The binder, a nanobody, covers a mostly helical face of an HTH cro/C1-type domain-containing protein, where a small hydrophobic patch is bordered by charged side chains. The structures and binding effects described here are all computed, and none has been measured.

Target sequence: MALKTRMKEYRARYQMSQEDLAGLVGVRRETIGNLEKGRYNPSLKLAMDIARVFETTVEELFWFTEE

Starting nanobody: QVQLVESGGGLVQAGGSLRLSCAASGRTEDIFIVGWFRQAPGKEREIVGAIIISNGITYYADSVRGRVTISRDYAQNTVYLQMNSLKPEDTAVYYCAAKLPGGYGFFREPGAYDYWGQGTQVTVSS

Numbering runs sequentially along each chain and follows no antibody scheme. Every change is in the binder. Each round is compared with the parent, the best design so far, and its changes are dropped unless the variant becomes the new parent.

## Round 1

Isoleucine 57 to valine and phenylalanine 107 to proline come first. Ile57 lies against target Met16, while Phe107, in CDR3, contacts target Leu24 and Val53 and makes a backbone hydrogen bond with Leu24. With these changes, predicted binding is greatly diminished, and no reliable complex emerges. Proline lacks an amide hydrogen and may disrupt that backbone pairing.

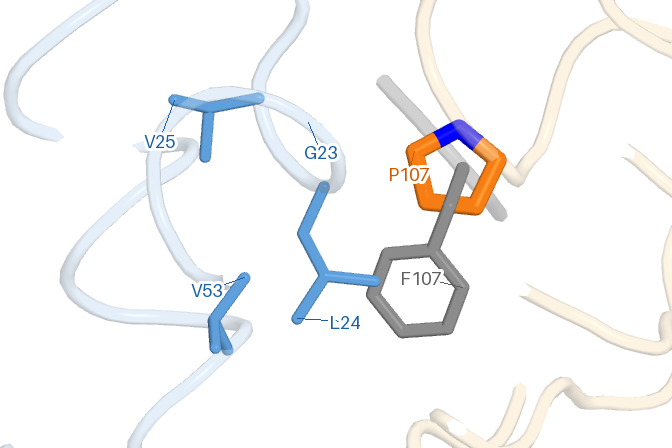
Phenylalanine 107 to proline near target Leu24 and Val53, with the old side chain gray, the new one orange and target residues blue. In every panel, a dashed line is a polar contact in that particular model; a bond that most other predictions lack is treated as absent in the text.

## Round 2

The changes are phenylalanine 32 to serine and glycine 102 to histidine. Phe32, in CDR1, rests on target Asp20 and Gly23; Gly102 has no stable contact. The result is predicted to bind more tightly and becomes the parent. Ser32 gives up those contacts, and His102 only grazes target Glu19. However, binder Lys99 and Gly105 gain hydrogen bonds to the backbone of target Gly23 and Gly26 respectively, suggesting that CDR3 settles better.

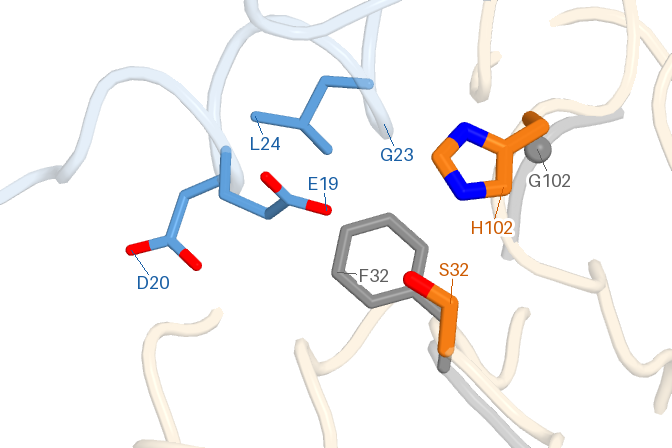
Phenylalanine 32 to serine and glycine 102 to histidine near target Glu19, Asp20 and Gly23.

## Round 3

Isoleucine 52 to phenylalanine accompanies tyrosine 59 to leucine, both in CDR2. Ile52 meets target Asp20 and Leu24; Tyr59 makes no lasting contact. Against the parent, this variant loses heavily on predicted affinity. Phe52 keeps the same partners and Leu59 reaches target Met16 and Leu24, but binder Arg108 stops packing against target Arg52. The larger ring may shift the fit, though the contacts do not clearly explain the loss.

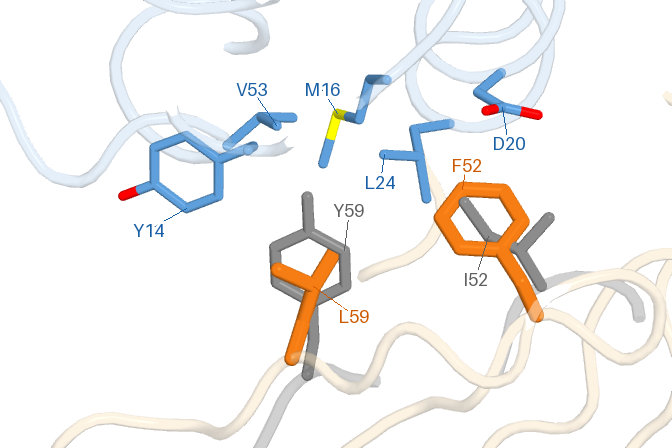
Isoleucine 52 to phenylalanine and tyrosine 59 to leucine near target Met16, Asp20 and Leu24.

## Round 4

Isoleucine 33 to threonine is paired with phenylalanine 106 to valine. Ile33 touches target Leu24, and Phe106 spans target Val25, Asp49, Arg52 and Val53. Modelled binding appears sharply reduced, and the binder's placement becomes uncertain. Both replacements are smaller, probably removing hydrophobic contact at two places at once.

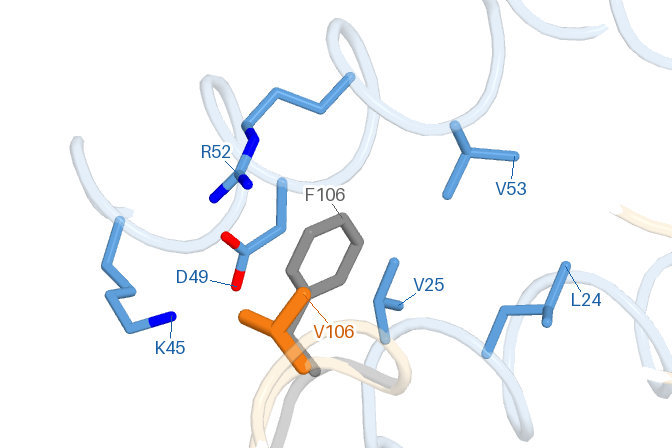
Phenylalanine 106 to valine, overlaid on the parent's pose, near target Val25, Asp49, Arg52 and Val53.

## Round 5

Next come glycine 103 to tryptophan and glycine 105 to tyrosine. Gly103 skims target Gly26, with which Gly105 forms its backbone hydrogen bond. The resulting binder is expected to be far looser than the parent, with no dependable docking. Losing two glycines may restrict the shapes this loop can adopt.

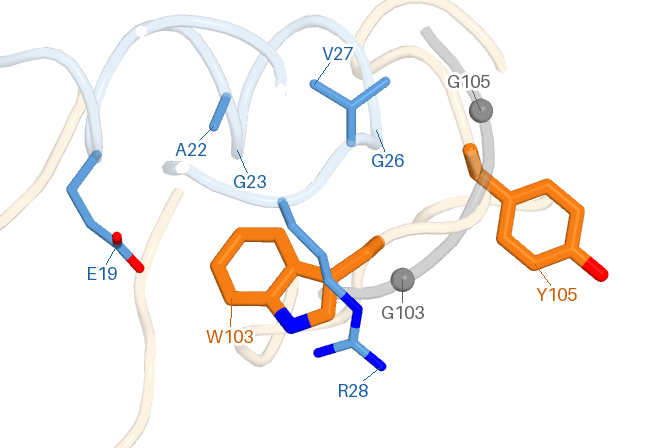
Glycine 103 to tryptophan and glycine 105 to tyrosine near target Gly23, Gly26 and Val27.

## Round 6

Tyrosine 59 to asparagine joins phenylalanine 107 to leucine. Tyr59 has no regular partner, whereas Phe107 holds target Leu24 by side chain and backbone. The variant trails the parent badly in predicted affinity and cannot be placed reliably. Since Tyr59 has little contact to lose, the missing ring at 107 is the likelier cause.

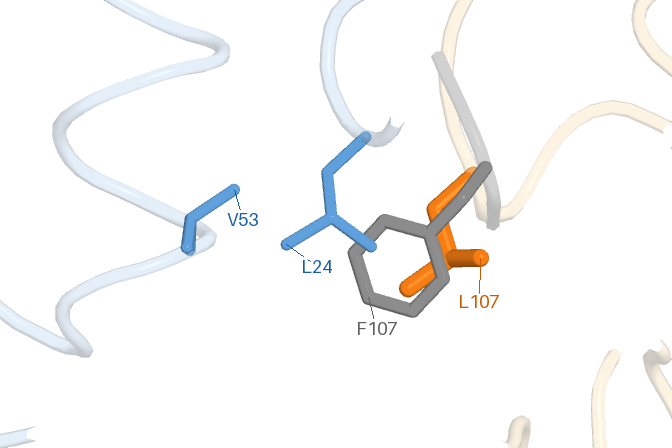
Phenylalanine 107 to leucine, overlaid on the parent's pose, near target Leu24 and Val53.

## Round 7

This round combines phenylalanine 106 to glycine with arginine 108 to glutamate. Phe106 covers target Val25, Asp49, Arg52 and Val53, and Arg108 lies against Arg52 despite their like charges. Computed binding falls steeply, leaving no well-defined complex. Glutamate could attract Arg52, but that apparently cannot offset losing the whole side chain at 106.

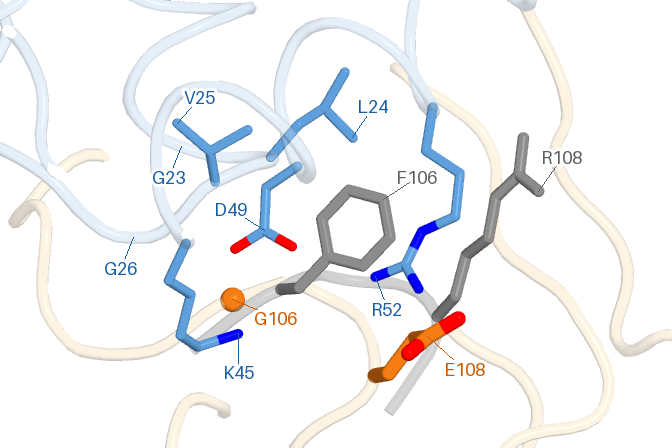
Phenylalanine 106 to glycine and arginine 108 to glutamate near target Val25, Asp49 and Arg52.

## Round 8

The changes are tyrosine 104 to isoleucine and glycine 105 to serine. Tyr104 brushes target Gly26, and Gly105 hydrogen-bonds to its backbone. The outcome is a much looser predicted binder with an unsettled position. Little side-chain contact is at stake, so an altered loop shape is a plausible cause.

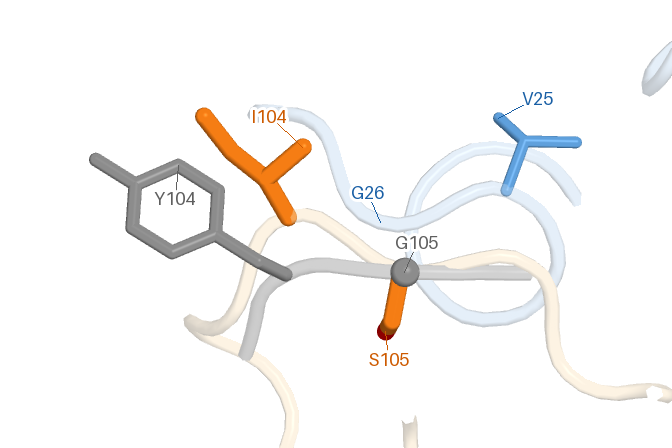
Tyrosine 104 to isoleucine and glycine 105 to serine, overlaid on the parent's pose, near target Val25 and Gly26.

## Round 9

Isoleucine 33 to phenylalanine comes with arginine 108 to phenylalanine. The old residues contact target Leu24 and Arg52 respectively. On modelled affinity, the variant loses to the parent by a wide margin. Phe108 still meets Arg52 and Phe33 extends to target Gly23, but binder Lys99 loses its hydrogen bond to Gly23. The ring at 33 may crowd that spot.

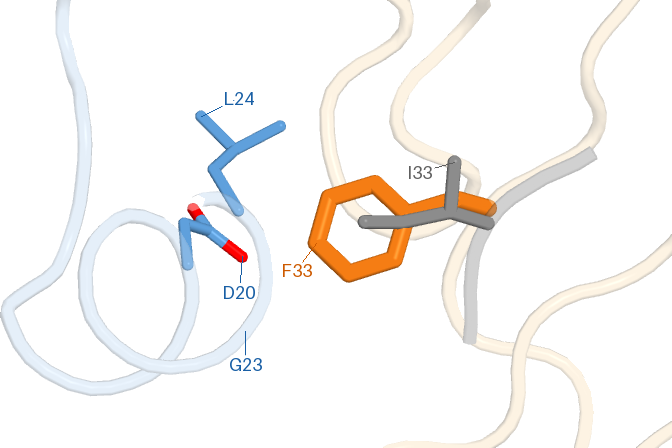
Isoleucine 33 to phenylalanine near target Asp20, Gly23 and Leu24.

## Round 10

Phenylalanine 106 to aspartate is combined with arginine 108 to glutamate. Both old residues touch target Arg52, and Phe106 also reaches target Val25, Asp49 and Val53. Predicted binding is severely weakened, and no credible arrangement is found. A carboxylate at 106 would face two valines and an aspartate, probably a poor match.

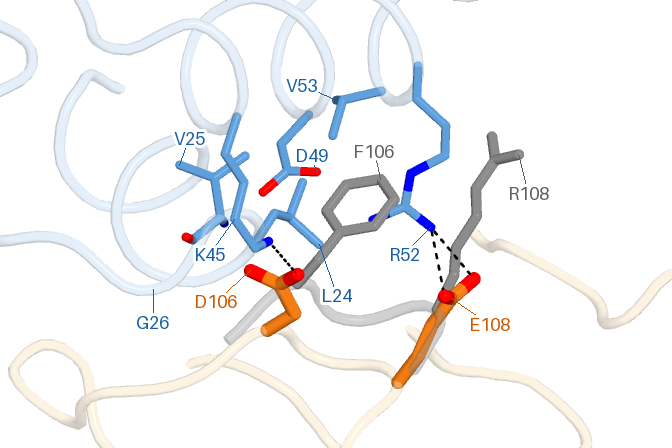
Phenylalanine 106 to aspartate and arginine 108 to glutamate near target Val25, Asp49, Arg52 and Val53.

## Round 11

Phenylalanine 106 to isoleucine is combined with arginine 108 to leucine. Again, Phe106 lies across target Val25, Asp49, Arg52 and Val53, with Arg108 beside Arg52. This design is predicted to be a tighter binder and becomes the parent. Ile106 keeps all those partners but Val25, Leu108 leans on Arg52, and binder Glu109 gains a salt bridge to Arg52. Removing repulsion while retaining nonpolar contact probably outweighs the loss of binder Gly105's backbone hydrogen bond.

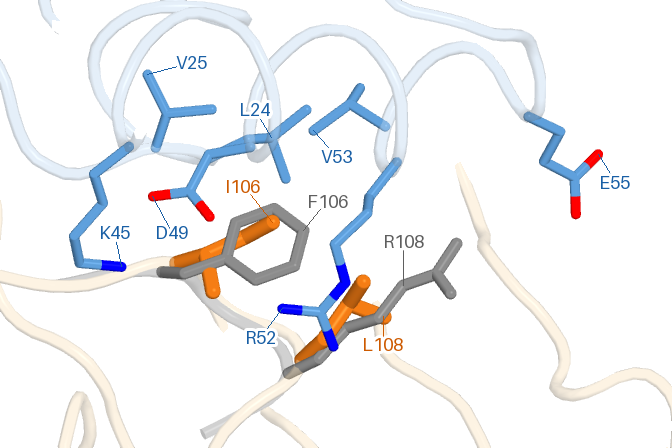
Phenylalanine 106 to isoleucine and arginine 108 to leucine near target Asp49, Arg52 and Val53.

## Round 12

The changes are serine 32 to leucine and tyrosine 59 to leucine. Ser32 has no stable contact, and Tyr59 now just reaches target Glu55. The variant wins on predicted affinity and takes over as parent. Leu32 rests on target Gly23, and Leu59 nestles against target Tyr14, Met16 and Leu24, plausibly burying more hydrophobic surface. Leu59 also featured in round 3, which casts suspicion for that loss on binder Phe52.

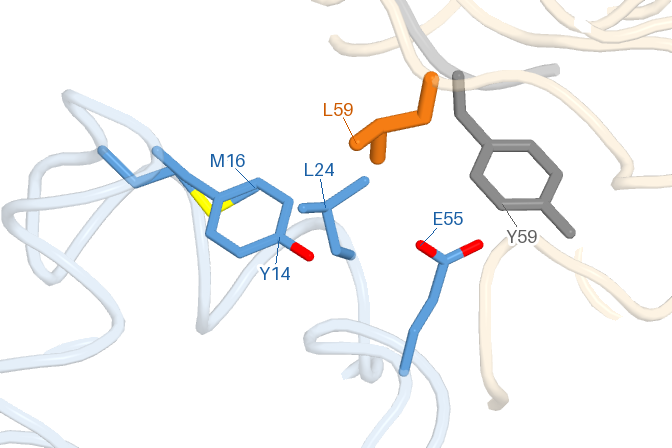
Tyrosine 59 to leucine near target Tyr14, Met16, Leu24 and Glu55.

## Round 13

Lysine 99 to arginine accompanies phenylalanine 107 to aspartate. Lys99 hydrogen-bonds to the backbone of target Gly23; Phe107 engages target Leu24 and Val53. Binding appears greatly diminished in the prediction, which yields no trustworthy complex. Charge against those nonpolar residues is probably costly, and arginine may not reproduce lysine's bond.

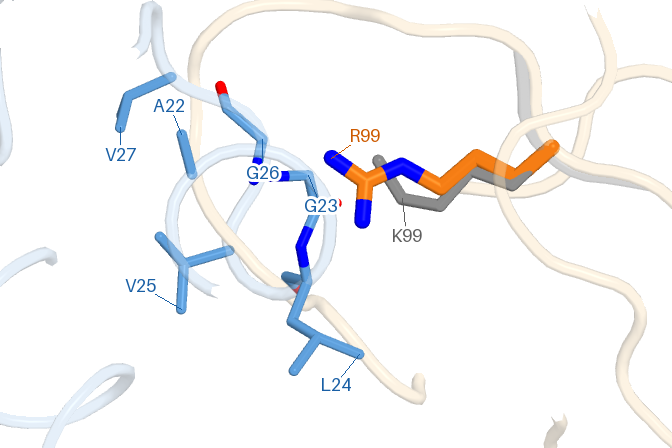
Lysine 99 to arginine, overlaid on the parent's pose, near target Gly23, Leu24 and Gly26.

## Round 14

Leucine 59 to arginine joins leucine 108 to glutamine. Leu59 contacts target Tyr14, Met16 and Leu24, and Leu108 contacts target Arg52. The resulting binder is modelled as far looser than the parent. Arg59 hydrogen-bonds to the backbone of target Val53, and Gln108 to Arg52. These polar links seem a poor exchange for the nonpolar packing.

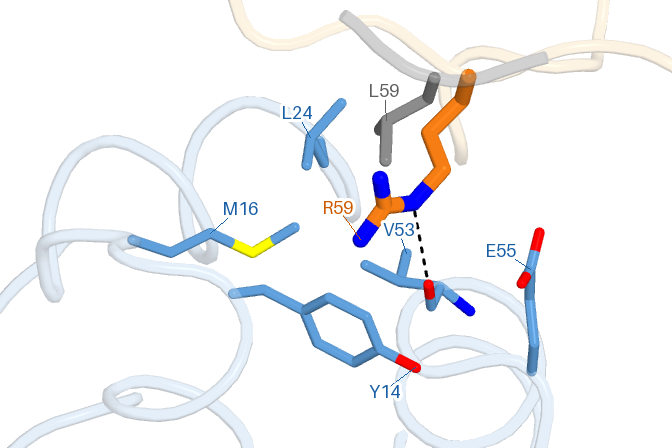
Leucine 59 to arginine near target Tyr14, Met16, Leu24 and Val53.

## Round 15

Next are leucine 32 to phenylalanine and phenylalanine 107 to serine. Leu32 touches target Gly23, and Phe107 bridges target Leu24 and Val53. Against the parent, the variant loses heavily on computed affinity. Phe32 still meets Gly23, and Ser107 keeps both the contact and the backbone bond with Leu24 but misses Val53. The backbone bond alone seems insufficient, although Phe32 may share the blame.

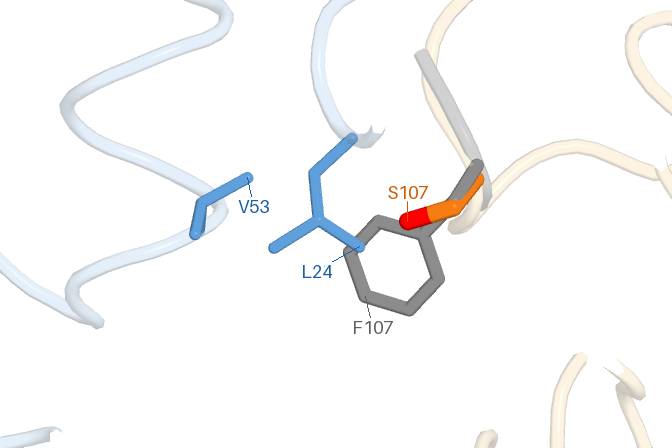
Phenylalanine 107 to serine near target Leu24 and Val53.

## Round 16

Tyrosine 104 to arginine is paired with glycine 105 to arginine. Tyr104 grazes target Gly26, and Gly105 lightly touches target Leu24, Val25 and Gly26. With both arginines present, predicted binding is diminished. Arg105 keeps the same faint contacts and Arg104 adds one with Val25, so the contacts do not explain the decline.

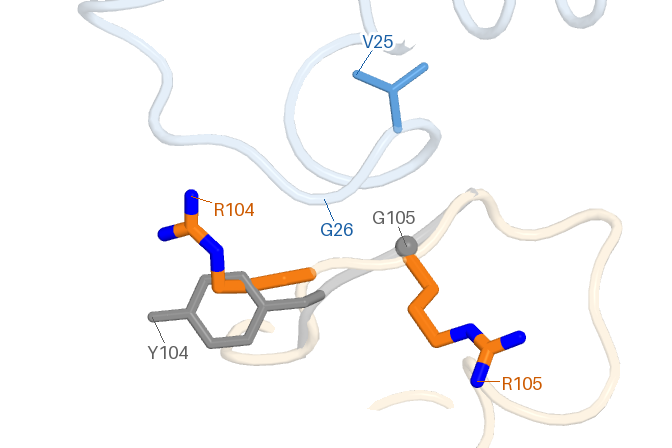
Tyrosine 104 to arginine and glycine 105 to arginine near target Val25 and Gly26.

## Round 17

Leucine 59 to tyrosine comes with phenylalanine 107 to aspartate. Both old residues contact target Leu24, with Leu59 also on target Tyr14 and Met16, and Phe107 on target Val53. The result is expected to bind much more loosely and has no reliable placement. Earlier parents dock with Tyr59, so Asp107, shared with round 13, is the stronger suspect.

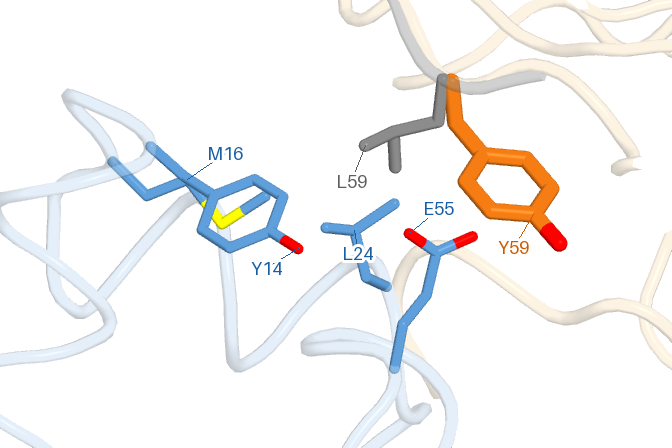
Leucine 59 to tyrosine, overlaid on the parent's pose, near target Tyr14, Met16 and Leu24.

## Round 18

The changes are leucine 32 to asparagine and isoleucine 33 to phenylalanine. The old residues rest on target Gly23 and Leu24 respectively. This variant falls far behind the parent in predicted affinity. Asn32 makes no lasting contact, while Phe33 covers Gly23 and Leu24. An earlier parent manages without contact at 32, so the ring at 33, shared with round 9, may be the larger problem.

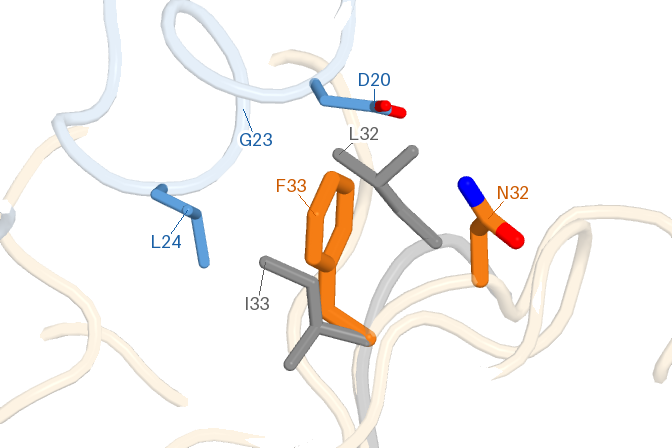
Leucine 32 to asparagine and isoleucine 33 to phenylalanine near target Asp20, Gly23 and Leu24.

## Round 19

Lysine 99 to serine accompanies glycine 105 to leucine. Lys99 bonds to the backbone of target Gly23, and Gly105 skims target Leu24, Val25 and Gly26. Modelled binding drops sharply, and the complex is no longer well defined. Serine is probably too short to reach Gly23, and leucine may alter the loop.

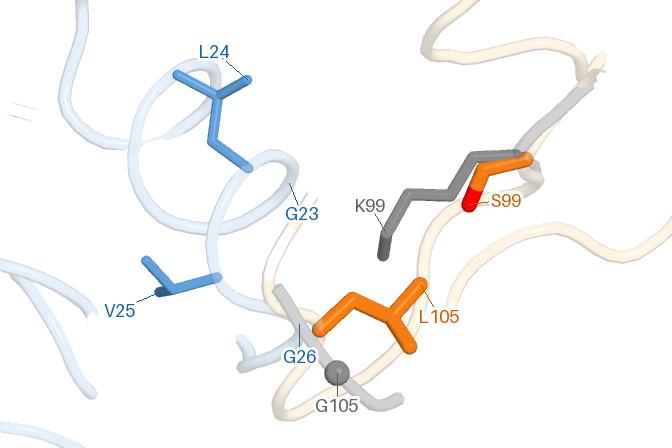
Lysine 99 to serine and glycine 105 to leucine, overlaid on the parent's pose, near target Gly23, Leu24 and Gly26.

## The final design and the target's preferences

The round 12 design is the best overall, with a confidently modelled interface and far stronger predicted binding than the start. It carries Leu32, Leu59, His102, Ile106 and Leu108.

Final sequence: QVQLVESGGGLVQAGGSLRLSCAASGRTEDILIVGWFRQAPGKEREIVGAIIISNGITLYADSVRGRVTISRDYAQNTVYLQMNSLKPEDTAVYYCAAKLPHGYGIFLEPGAYDYWGQGTQVTVSS

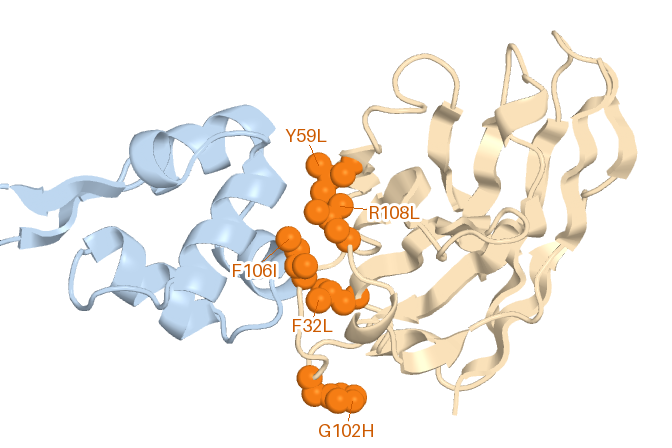
The final complex, with the target pale blue, the binder pale orange and side chains that differ from the start as orange spheres.

Because changes come in pairs, preferences at single positions are inferences. The predictions favor surrounding target Leu24 with hydrophobic side chains: binder Ile33, Ile52, Leu59 and Phe107, the last also supplying a backbone hydrogen bond and contact with target Val53. Binder Ile57 and Leu59 cover target Met16, and Leu32 rests on target Gly23. Beside target Arg52, the predictions favor sizeable aliphatic residues at binder 106 and 108, with Glu109 providing the opposite charge. The other polar anchors are binder Lys99 to the backbone of target Gly23, binder Asn55 to target Asp20, and binder Arg65 to target Glu55, the last two never varied.

On the binder, the predictions argue against phenylalanine at 33 or 52, tiny or acidic residues at 106, arginine at 59, and replacing Lys99, Gly105 or Phe107.